Biochemist: The target is a DUF6455 domain-containing protein from Salibaculum.

Target sequence: MTKLGDTREHYWLMLGMARARGVDLGQAMKDGRLSAPDYAEMVTACRSCTQPGACRKLLDSHASLATGPGYCVNQDKLSALAE

Starting minibinder: GHLYLHMSKKQARAFAKLIRDTAKVVLKQQKAAKAALKTATSSESLSEIIRTLAAIALIPEMISLVVEDYKEIDDPEVQKYVKEIEKILKKIRQ

The predicted pose of the binder on its target:
């Protein structure tokens, strides 16, 4: 048993949350606003979230989100990248 | 289902492009980190280089997992990105 959530599941959820929040992670990396360590840390942070089911349901029902849910551990990072 | 997000064809293409672009940046940062390691003169700069190399060891594994989800998508553009991603990952793993 891992102490973190499943990597495949959480990586997809992080990508989906970024898109719903209007954050282009690929462009942020190209622009130097998001480093490789920062990117990897966002995935690991997402894996520490205990609400993947709620996150998936929210993303399935909402194409965009003005703010992320309170439980999202990447909320502040995504807000900073959306600036 | 096996995809953790429901995606339109347009969204699948956008995510595939994003993952391909991520892989390209990771490869660029790997080359830069390896070059910087040869000239590092302080423990602080060595720590930053090691942090970058650790991330570079992890990101290809994460990308491989989601690329596996993409191999069954019947879309030529997505499959073009998948092939590009696999080529880049091979270079990173050298």
């Amino acid at each position: 048993m891992t102490k973190l959530g499943d990597t495949r599941e959480h990586y997809w959820l992080m990508l989906g949350m970024a898109r719903a929040r209007g954050v282009d992670l690929g462009q942020a990396m190209k622009d130097g606003r998001l480093s490789a360590p920062d990117y990897a840390e966002m995935v690991t942070a997402c894996r520490s979230c205990t609400q993947p089911g709620a996150c998936r349901k929210l993303l399935d029902s909402h194409a965009s989100l003005a703010t992320g849910p309170g439980y999202c551990v990447n909320q502040d990072k995504l807000s900073a990248l959306a600036e | 289902g096996h995809l953790y997000l429901h995606m339109s064809k347009k969204q699948a293409r956008a995510f595939a492009k994003l993952i391909r672009d991520t892989a390209k940046v990771v490869l660029k940062q790997q080359k830069a980190a390896k070059a910087a390691l040869k000239t590092a003169t302080s423990s602080e700069s060595l720590s930053e280089i090691i942090r970058t190399l650790a991330a570079i060891a992890l990101i290809p594994e994460m990308i491989s997992l989601v690329v596996e989800d993409y191999k069954e998508i019947d879309d030529p553009e997505v499959q073009k990105y998948v092939k590009e991603i696999e080529k880049i990952l091979k270079k990173i793993r050298q």

Structural biologist: Nothing here is measured in a lab: every structure and every effect on binding is a computed prediction.

Biochemist: In the binder's second helix, V66 rests on the target's Y11 and W12. V66A: keep or toss?

Structural biologist: Either, as predicted binding is unaffected. Alanine still reaches both rings, so valine's extra methyl groups seem dispensable. The starting design remains our template, the best design so far.

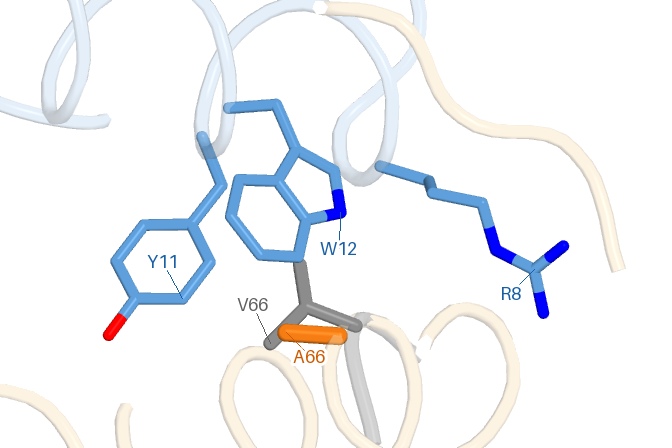
V66A beside the target's R8, Y11 and W12, with the old side chain gray, the new one orange and target residues blue. Each close-up shows one of several predicted models, with close polar atoms joined by dashes; a bond that most other predictions lack is treated as absent in the text.

Biochemist: A55, in the same helix, sits against the target's A36 and P37. Does binding rise after A55F?

Structural biologist: No, it is predicted to fall. Phenylalanine touches target P37, A40 and E41 but leaves A36, and binder T52 replaces R51 against P37. The ring probably needs more room than this close approach between helices allows. Alanine stays.

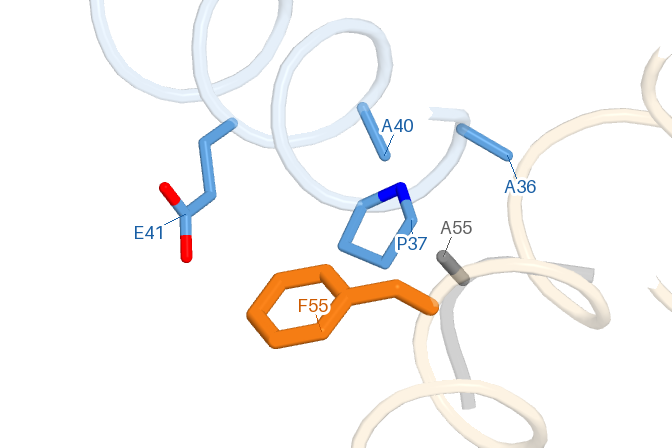
A55F with the target's A36, P37, A40 and E41.

Biochemist: Take Q11N with V66I. Q11, in the binder's first helix, only grazes target R19, while V66 lies on Y11 and W12. Does binding drop?

Structural biologist: No, it holds steady in the prediction. N11 hydrogen-bonds to R19 and I66 adds target R8 to its partners, but binder L5 leaves W12 and H6 stops nestling against D60. Gains and losses may cancel, and neither substitution is kept.

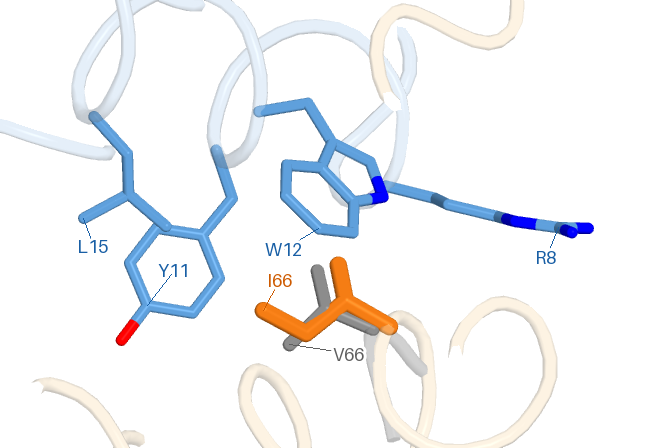
V66I with the target's R8, Y11, W12 and L15.

Biochemist: L65, in the second helix, leans on target T7 and R8, and hydrogen-bonds to R8 through backbone. Which way does L65R move binding?

Structural biologist: Downward: predicted binding deteriorates. Arginine keeps those contacts, although binder H6 again loosens against target D60. I suspect that a positive charge is unwelcome beside the target's positive R8. Leucine stays.

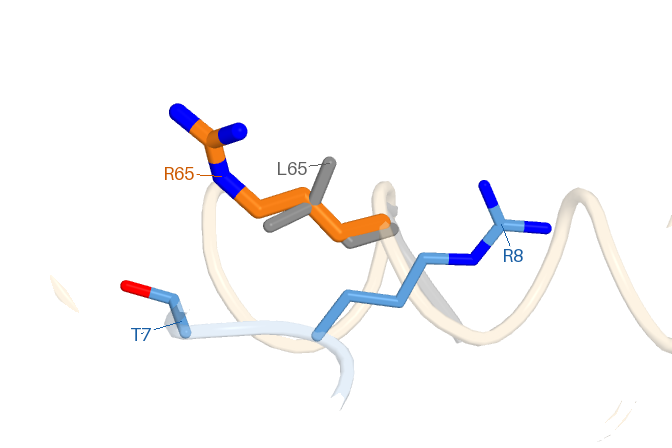
L65R with the target's T7 and R8.

Biochemist: Binder Y4, in the N-terminal loop, covers target R8, E9 and W12. M62, in the second helix, touches T7, Y11, Y39 and V43. The Y4D, M62V mutant binds about as well as the template: true or false?

Structural biologist: True, as modelled. D4 has no stable partner and V62 loses Y39, but binder L3 settles on target W12 and L58 on A40. Those neighbours may compensate. The template is unchanged.

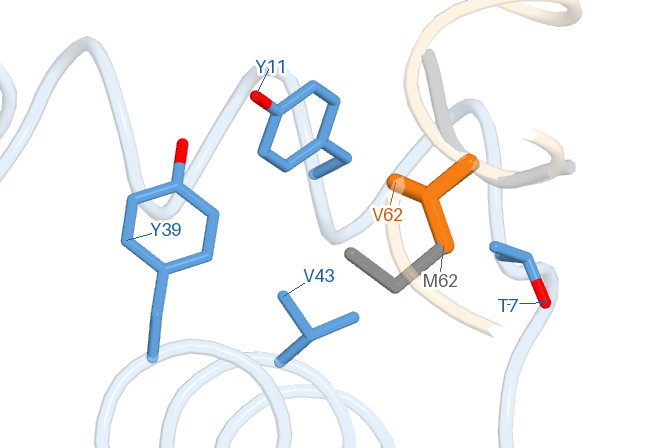
M62V with the target's T7, Y11, Y39 and V43.

Biochemist: Y4 lies on R8, E9 and W12, and D21, in the first helix, forms a salt bridge with target K30. How do Y4P and D21L together alter recognition?

Structural biologist: Predicted recognition improves, and this mutant becomes the template. P4 retains W12, while L21 trades the salt bridge for packing against target G26 and Q27. Binder H6 gains a backbone hydrogen bond to D60 and L18 meets target D24, though L65 loses its hydrogen bond to R8. Proline may steady the loop, and leucine may cover surface more usefully than an exposed ion pair, but neither can be credited separately.

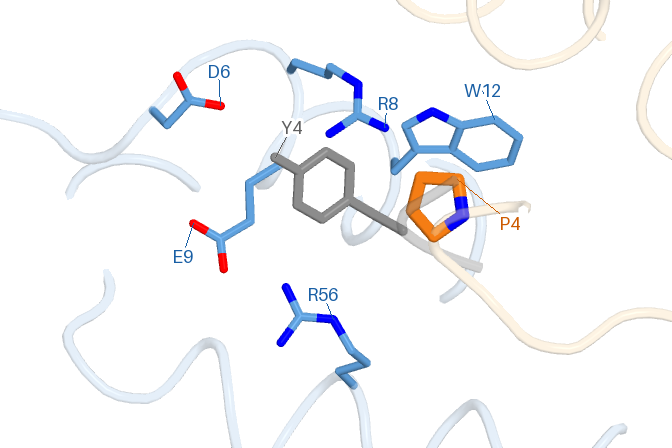
Y4P with the target's D6, R8, E9, W12 and R56.

Biochemist: R51, in the second helix, lies against target P37 and pairs with E41. R51L: keep or toss?

Structural biologist: Toss, since predicted binding worsens. Leucine scarcely reaches P37, the salt bridge is gone, and binder H6 loses a hydrogen bond and packing with D60. With target D38 and E41 nearby, this patch probably prefers a positive side chain.

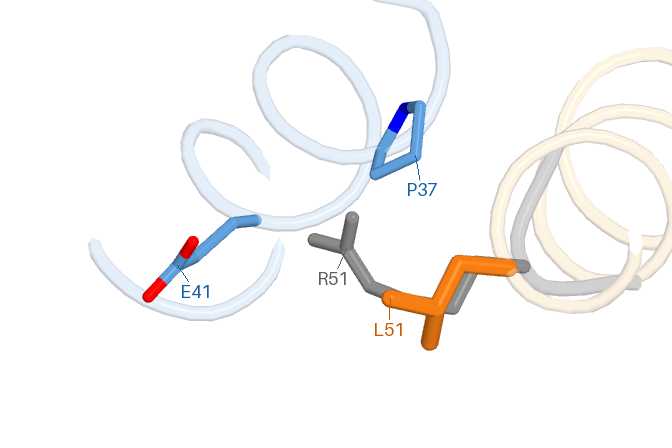
R51L with the target's P37 and E41.

Biochemist: Y70, late in the second helix, touches target W12. Does binding rise after Y70L?

Structural biologist: Yes, it is predicted to rise, so L70 joins P4 and L21 in the template. Leucine also lies against W12, and binder P4 picks up target E9. A smaller, wholly nonpolar side chain may fit the tryptophan better, though the contacts change too little to settle that.

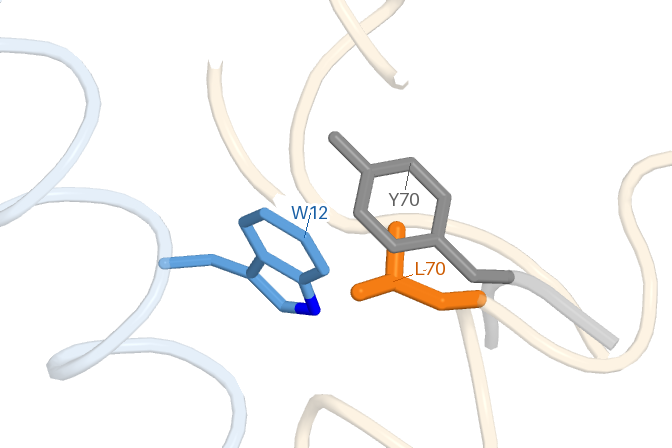
Y70L with the target's W12.

Biochemist: Now combine V66A with I73V. V66 contacts target Y11 and W12, while I73, in a binder loop, has no lasting partner on the target. Does binding drop?

Structural biologist: No, the prediction holds steady. A66 keeps both rings and V73 remains uninvolved, which again suggests that position 66 needs little bulk. Neither is carried forward.

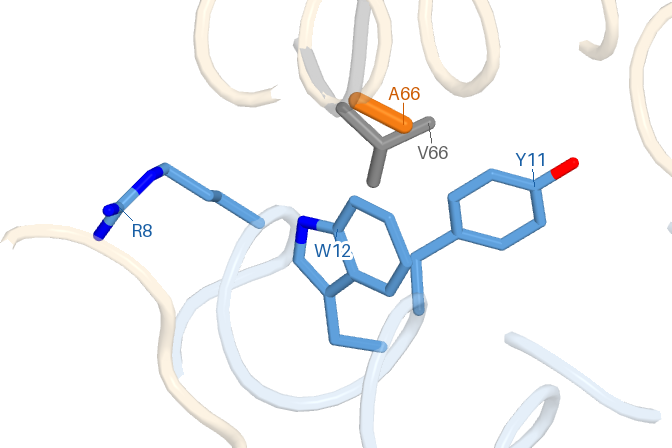
V66A with the target's R8, Y11 and W12.

Biochemist: Binder S8, in the N-terminal loop, makes no consistent contact with the target. In which direction does S8T shift binding?

Structural biologist: Neither, according to the prediction. Threonine finds no partner either, so its added methyl presumably has nothing to bury against. Serine stays.

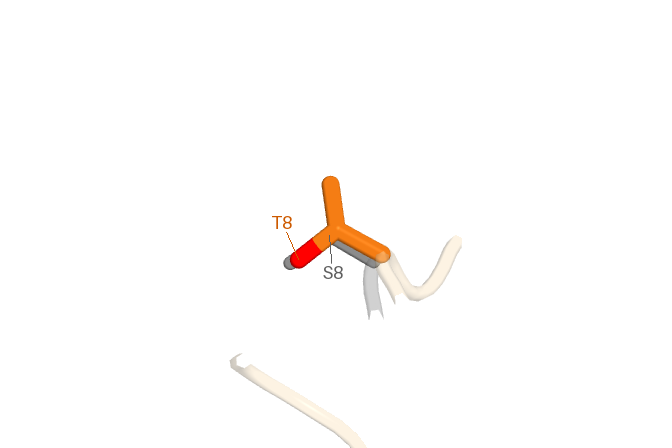
S8T, with no target residue close enough to be drawn.

Biochemist: Binder L65 rests on target T7 and R8. The L65V mutant and the template bind about equally: true or false?

Structural biologist: True, in the prediction, so the template stands. Valine keeps both partners. Elsewhere, binder Q29 hydrogen-bonds to the backbone of target A36, and I59 and M62 reach A40. Meanwhile, H6 loses its backbone bond to D60, L18 leaves D24 and A55 leaves A36. The interface seems to resettle without net benefit.

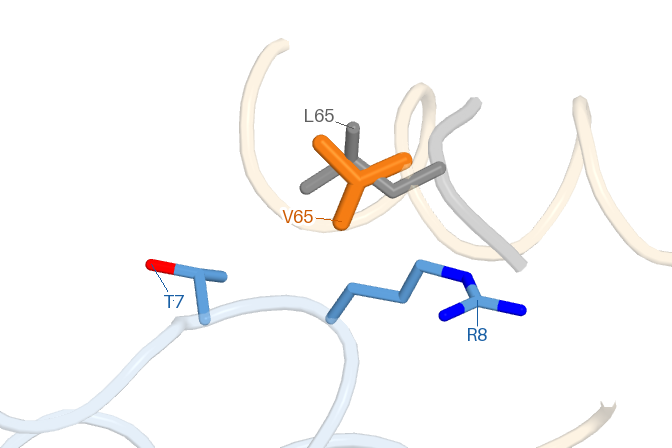
L65V with the target's T7 and R8.

Biochemist: How does L65F, at that same contact with T7 and R8, alter recognition?

Structural biologist: Predicted recognition is unchanged. The ring touches the same pair, and binder I19 gains target Y11. There is apparently room for bulk here but no reward for it, so leucine remains.

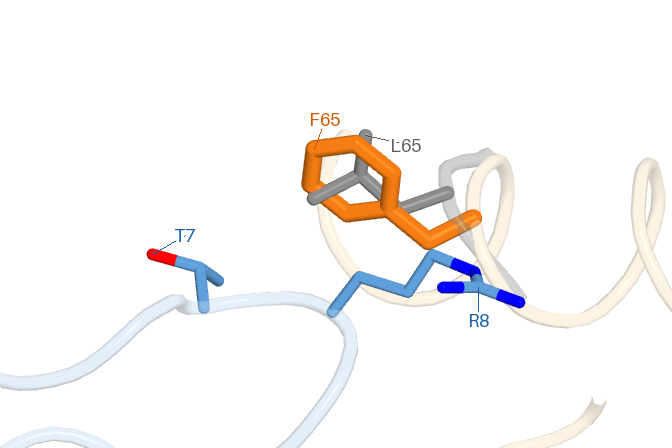
L65F with the target's T7 and R8.

Biochemist: In the template, P4 touches target R8, E9 and W12 and makes a backbone hydrogen bond with R56. P4L: keep or toss?

Structural biologist: Either, as predicted binding is unaffected, and we stay with proline. Leucine retains only W12, while binder M62 gains target T7. So proline's rigidity and additional contacts do not appear essential.

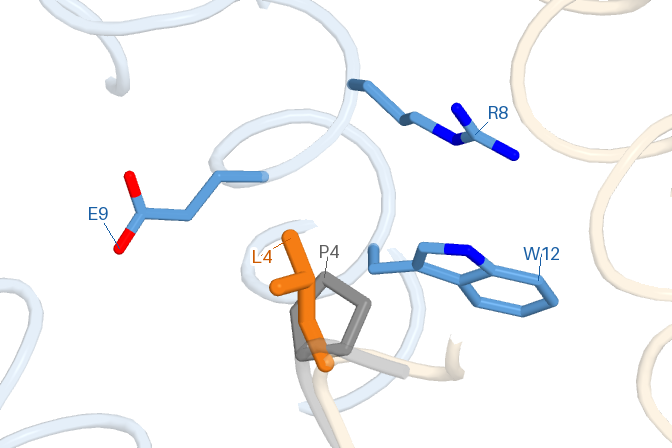
P4L with the target's R8, E9 and W12.

Biochemist: Back to L65, against target T7 and R8. Does binding rise after L65M?

Structural biologist: No, it stays flat in the prediction, and leucine is retained. Methionine holds both contacts, binder M62 gains T7 and L5 loses W12. With valine, phenylalanine and methionine all tolerated, arginine's problem looks more like charge than size.

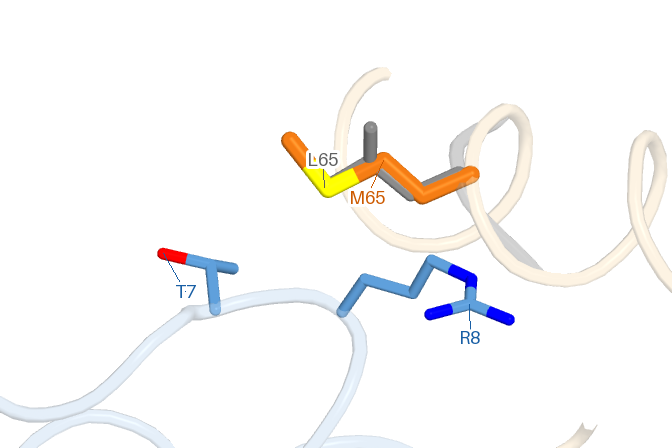
L65M with the target's T7 and R8.

Biochemist: V25, in the binder's first helix, contacts target M29 and K30, and M62 contacts Y11, Y39 and V43. Does binding drop with V25A and M62A together?

Structural biologist: No, it is predicted to hold, and the template stands. A25 keeps only M29, A62 keeps only Y11, and binder H6 loses its backbone bond to D60. However, binder Q11 meets target R19, T22 meets M29, and Q29 hydrogen-bonds to the A36 backbone, which may offset the lost packing.

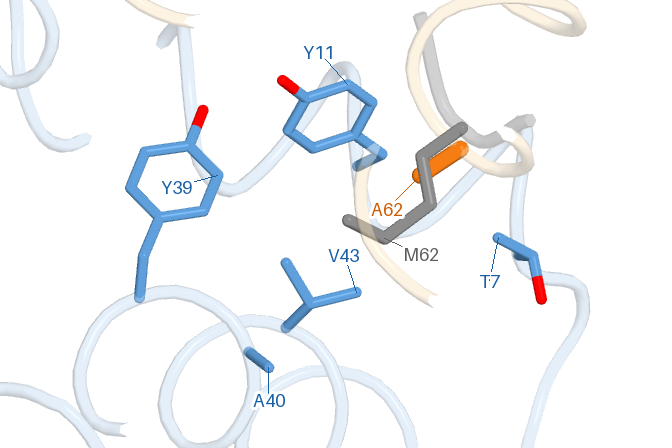
M62A with the target's T7, Y11, Y39, A40 and V43.

Biochemist: Binder R51 lies on target P37 and forms salt bridges with D38 and E41. Which way does R51K move binding?

Structural biologist: There is no predicted shift, and arginine stays. Lysine only brushes P37 and forms neither salt bridge. Since leucine fares worse with similarly little contact, a positive charge near the acidic patch may matter more than any particular pairing.

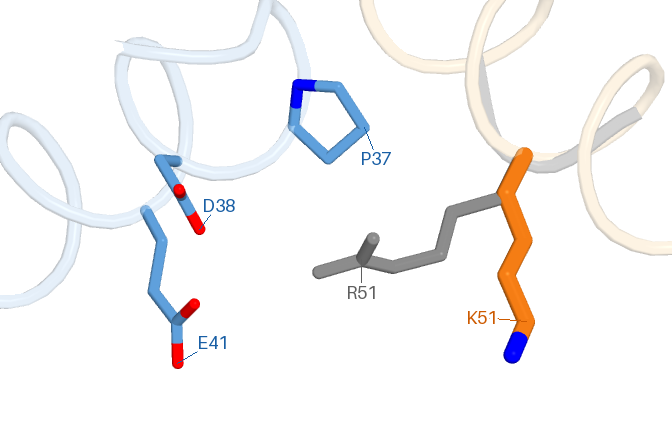
R51K with the target's P37, D38 and E41.

Biochemist: Which design is best overall?

Structural biologist: The one carrying Y4P, D21L and Y70L. It is predicted to bind far better than the start, with a confidently modelled interface.

Final sequence: GHLPLHMSKKQARAFAKLIRLTAKVVLKQQKAAKAALKTATSSESLSEIIRTLAAIALIPEMISLVVEDLKEIDDPEVQKYVKEIEKILKKIRQ

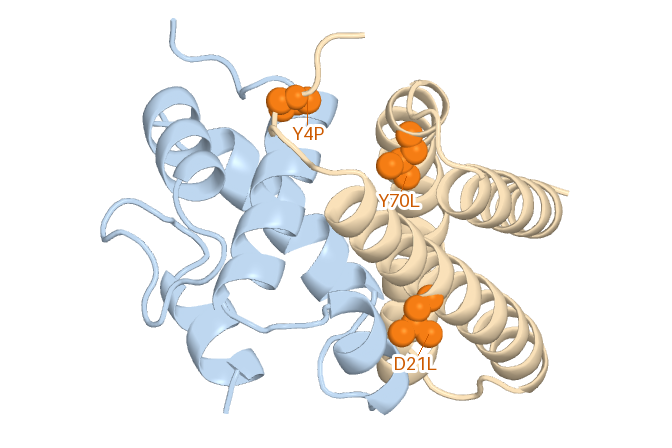
The final complex, with the target pale blue, the binder pale orange and side chains that differ from the start as orange spheres.

Biochemist: What does this target want from a binder?

Structural biologist: The predictions favor a largely nonpolar face around target W12, supplied by binder P4, L5, M7, F15, V66 and L70, with leucine preferred to tyrosine at 70. Binder I19, T22, I59, M62 and I63 extend the packing across target L15, Y39 and Y11. Binder D69 pairs with R8 and hydrogen-bonds to W12, while H6 makes a backbone bond to D60. Many of these positions are never varied, so their roles rest on the modelled structure alone.

Among those varied, the predictions favor a small residue at 55, a positive one at 51 facing target D38 and E41, and a nonpolar one at 65. Leucine at 21, against target G26 and Q27, is favored in combination with Y4P. Positions 4, 25, 62 and 66 appear forgiving, though 25 and 62 are changed only alongside other substitutions. Avoid a bulky ring at 55, losing the charge at 51, and arginine at 65 beside the target's R8.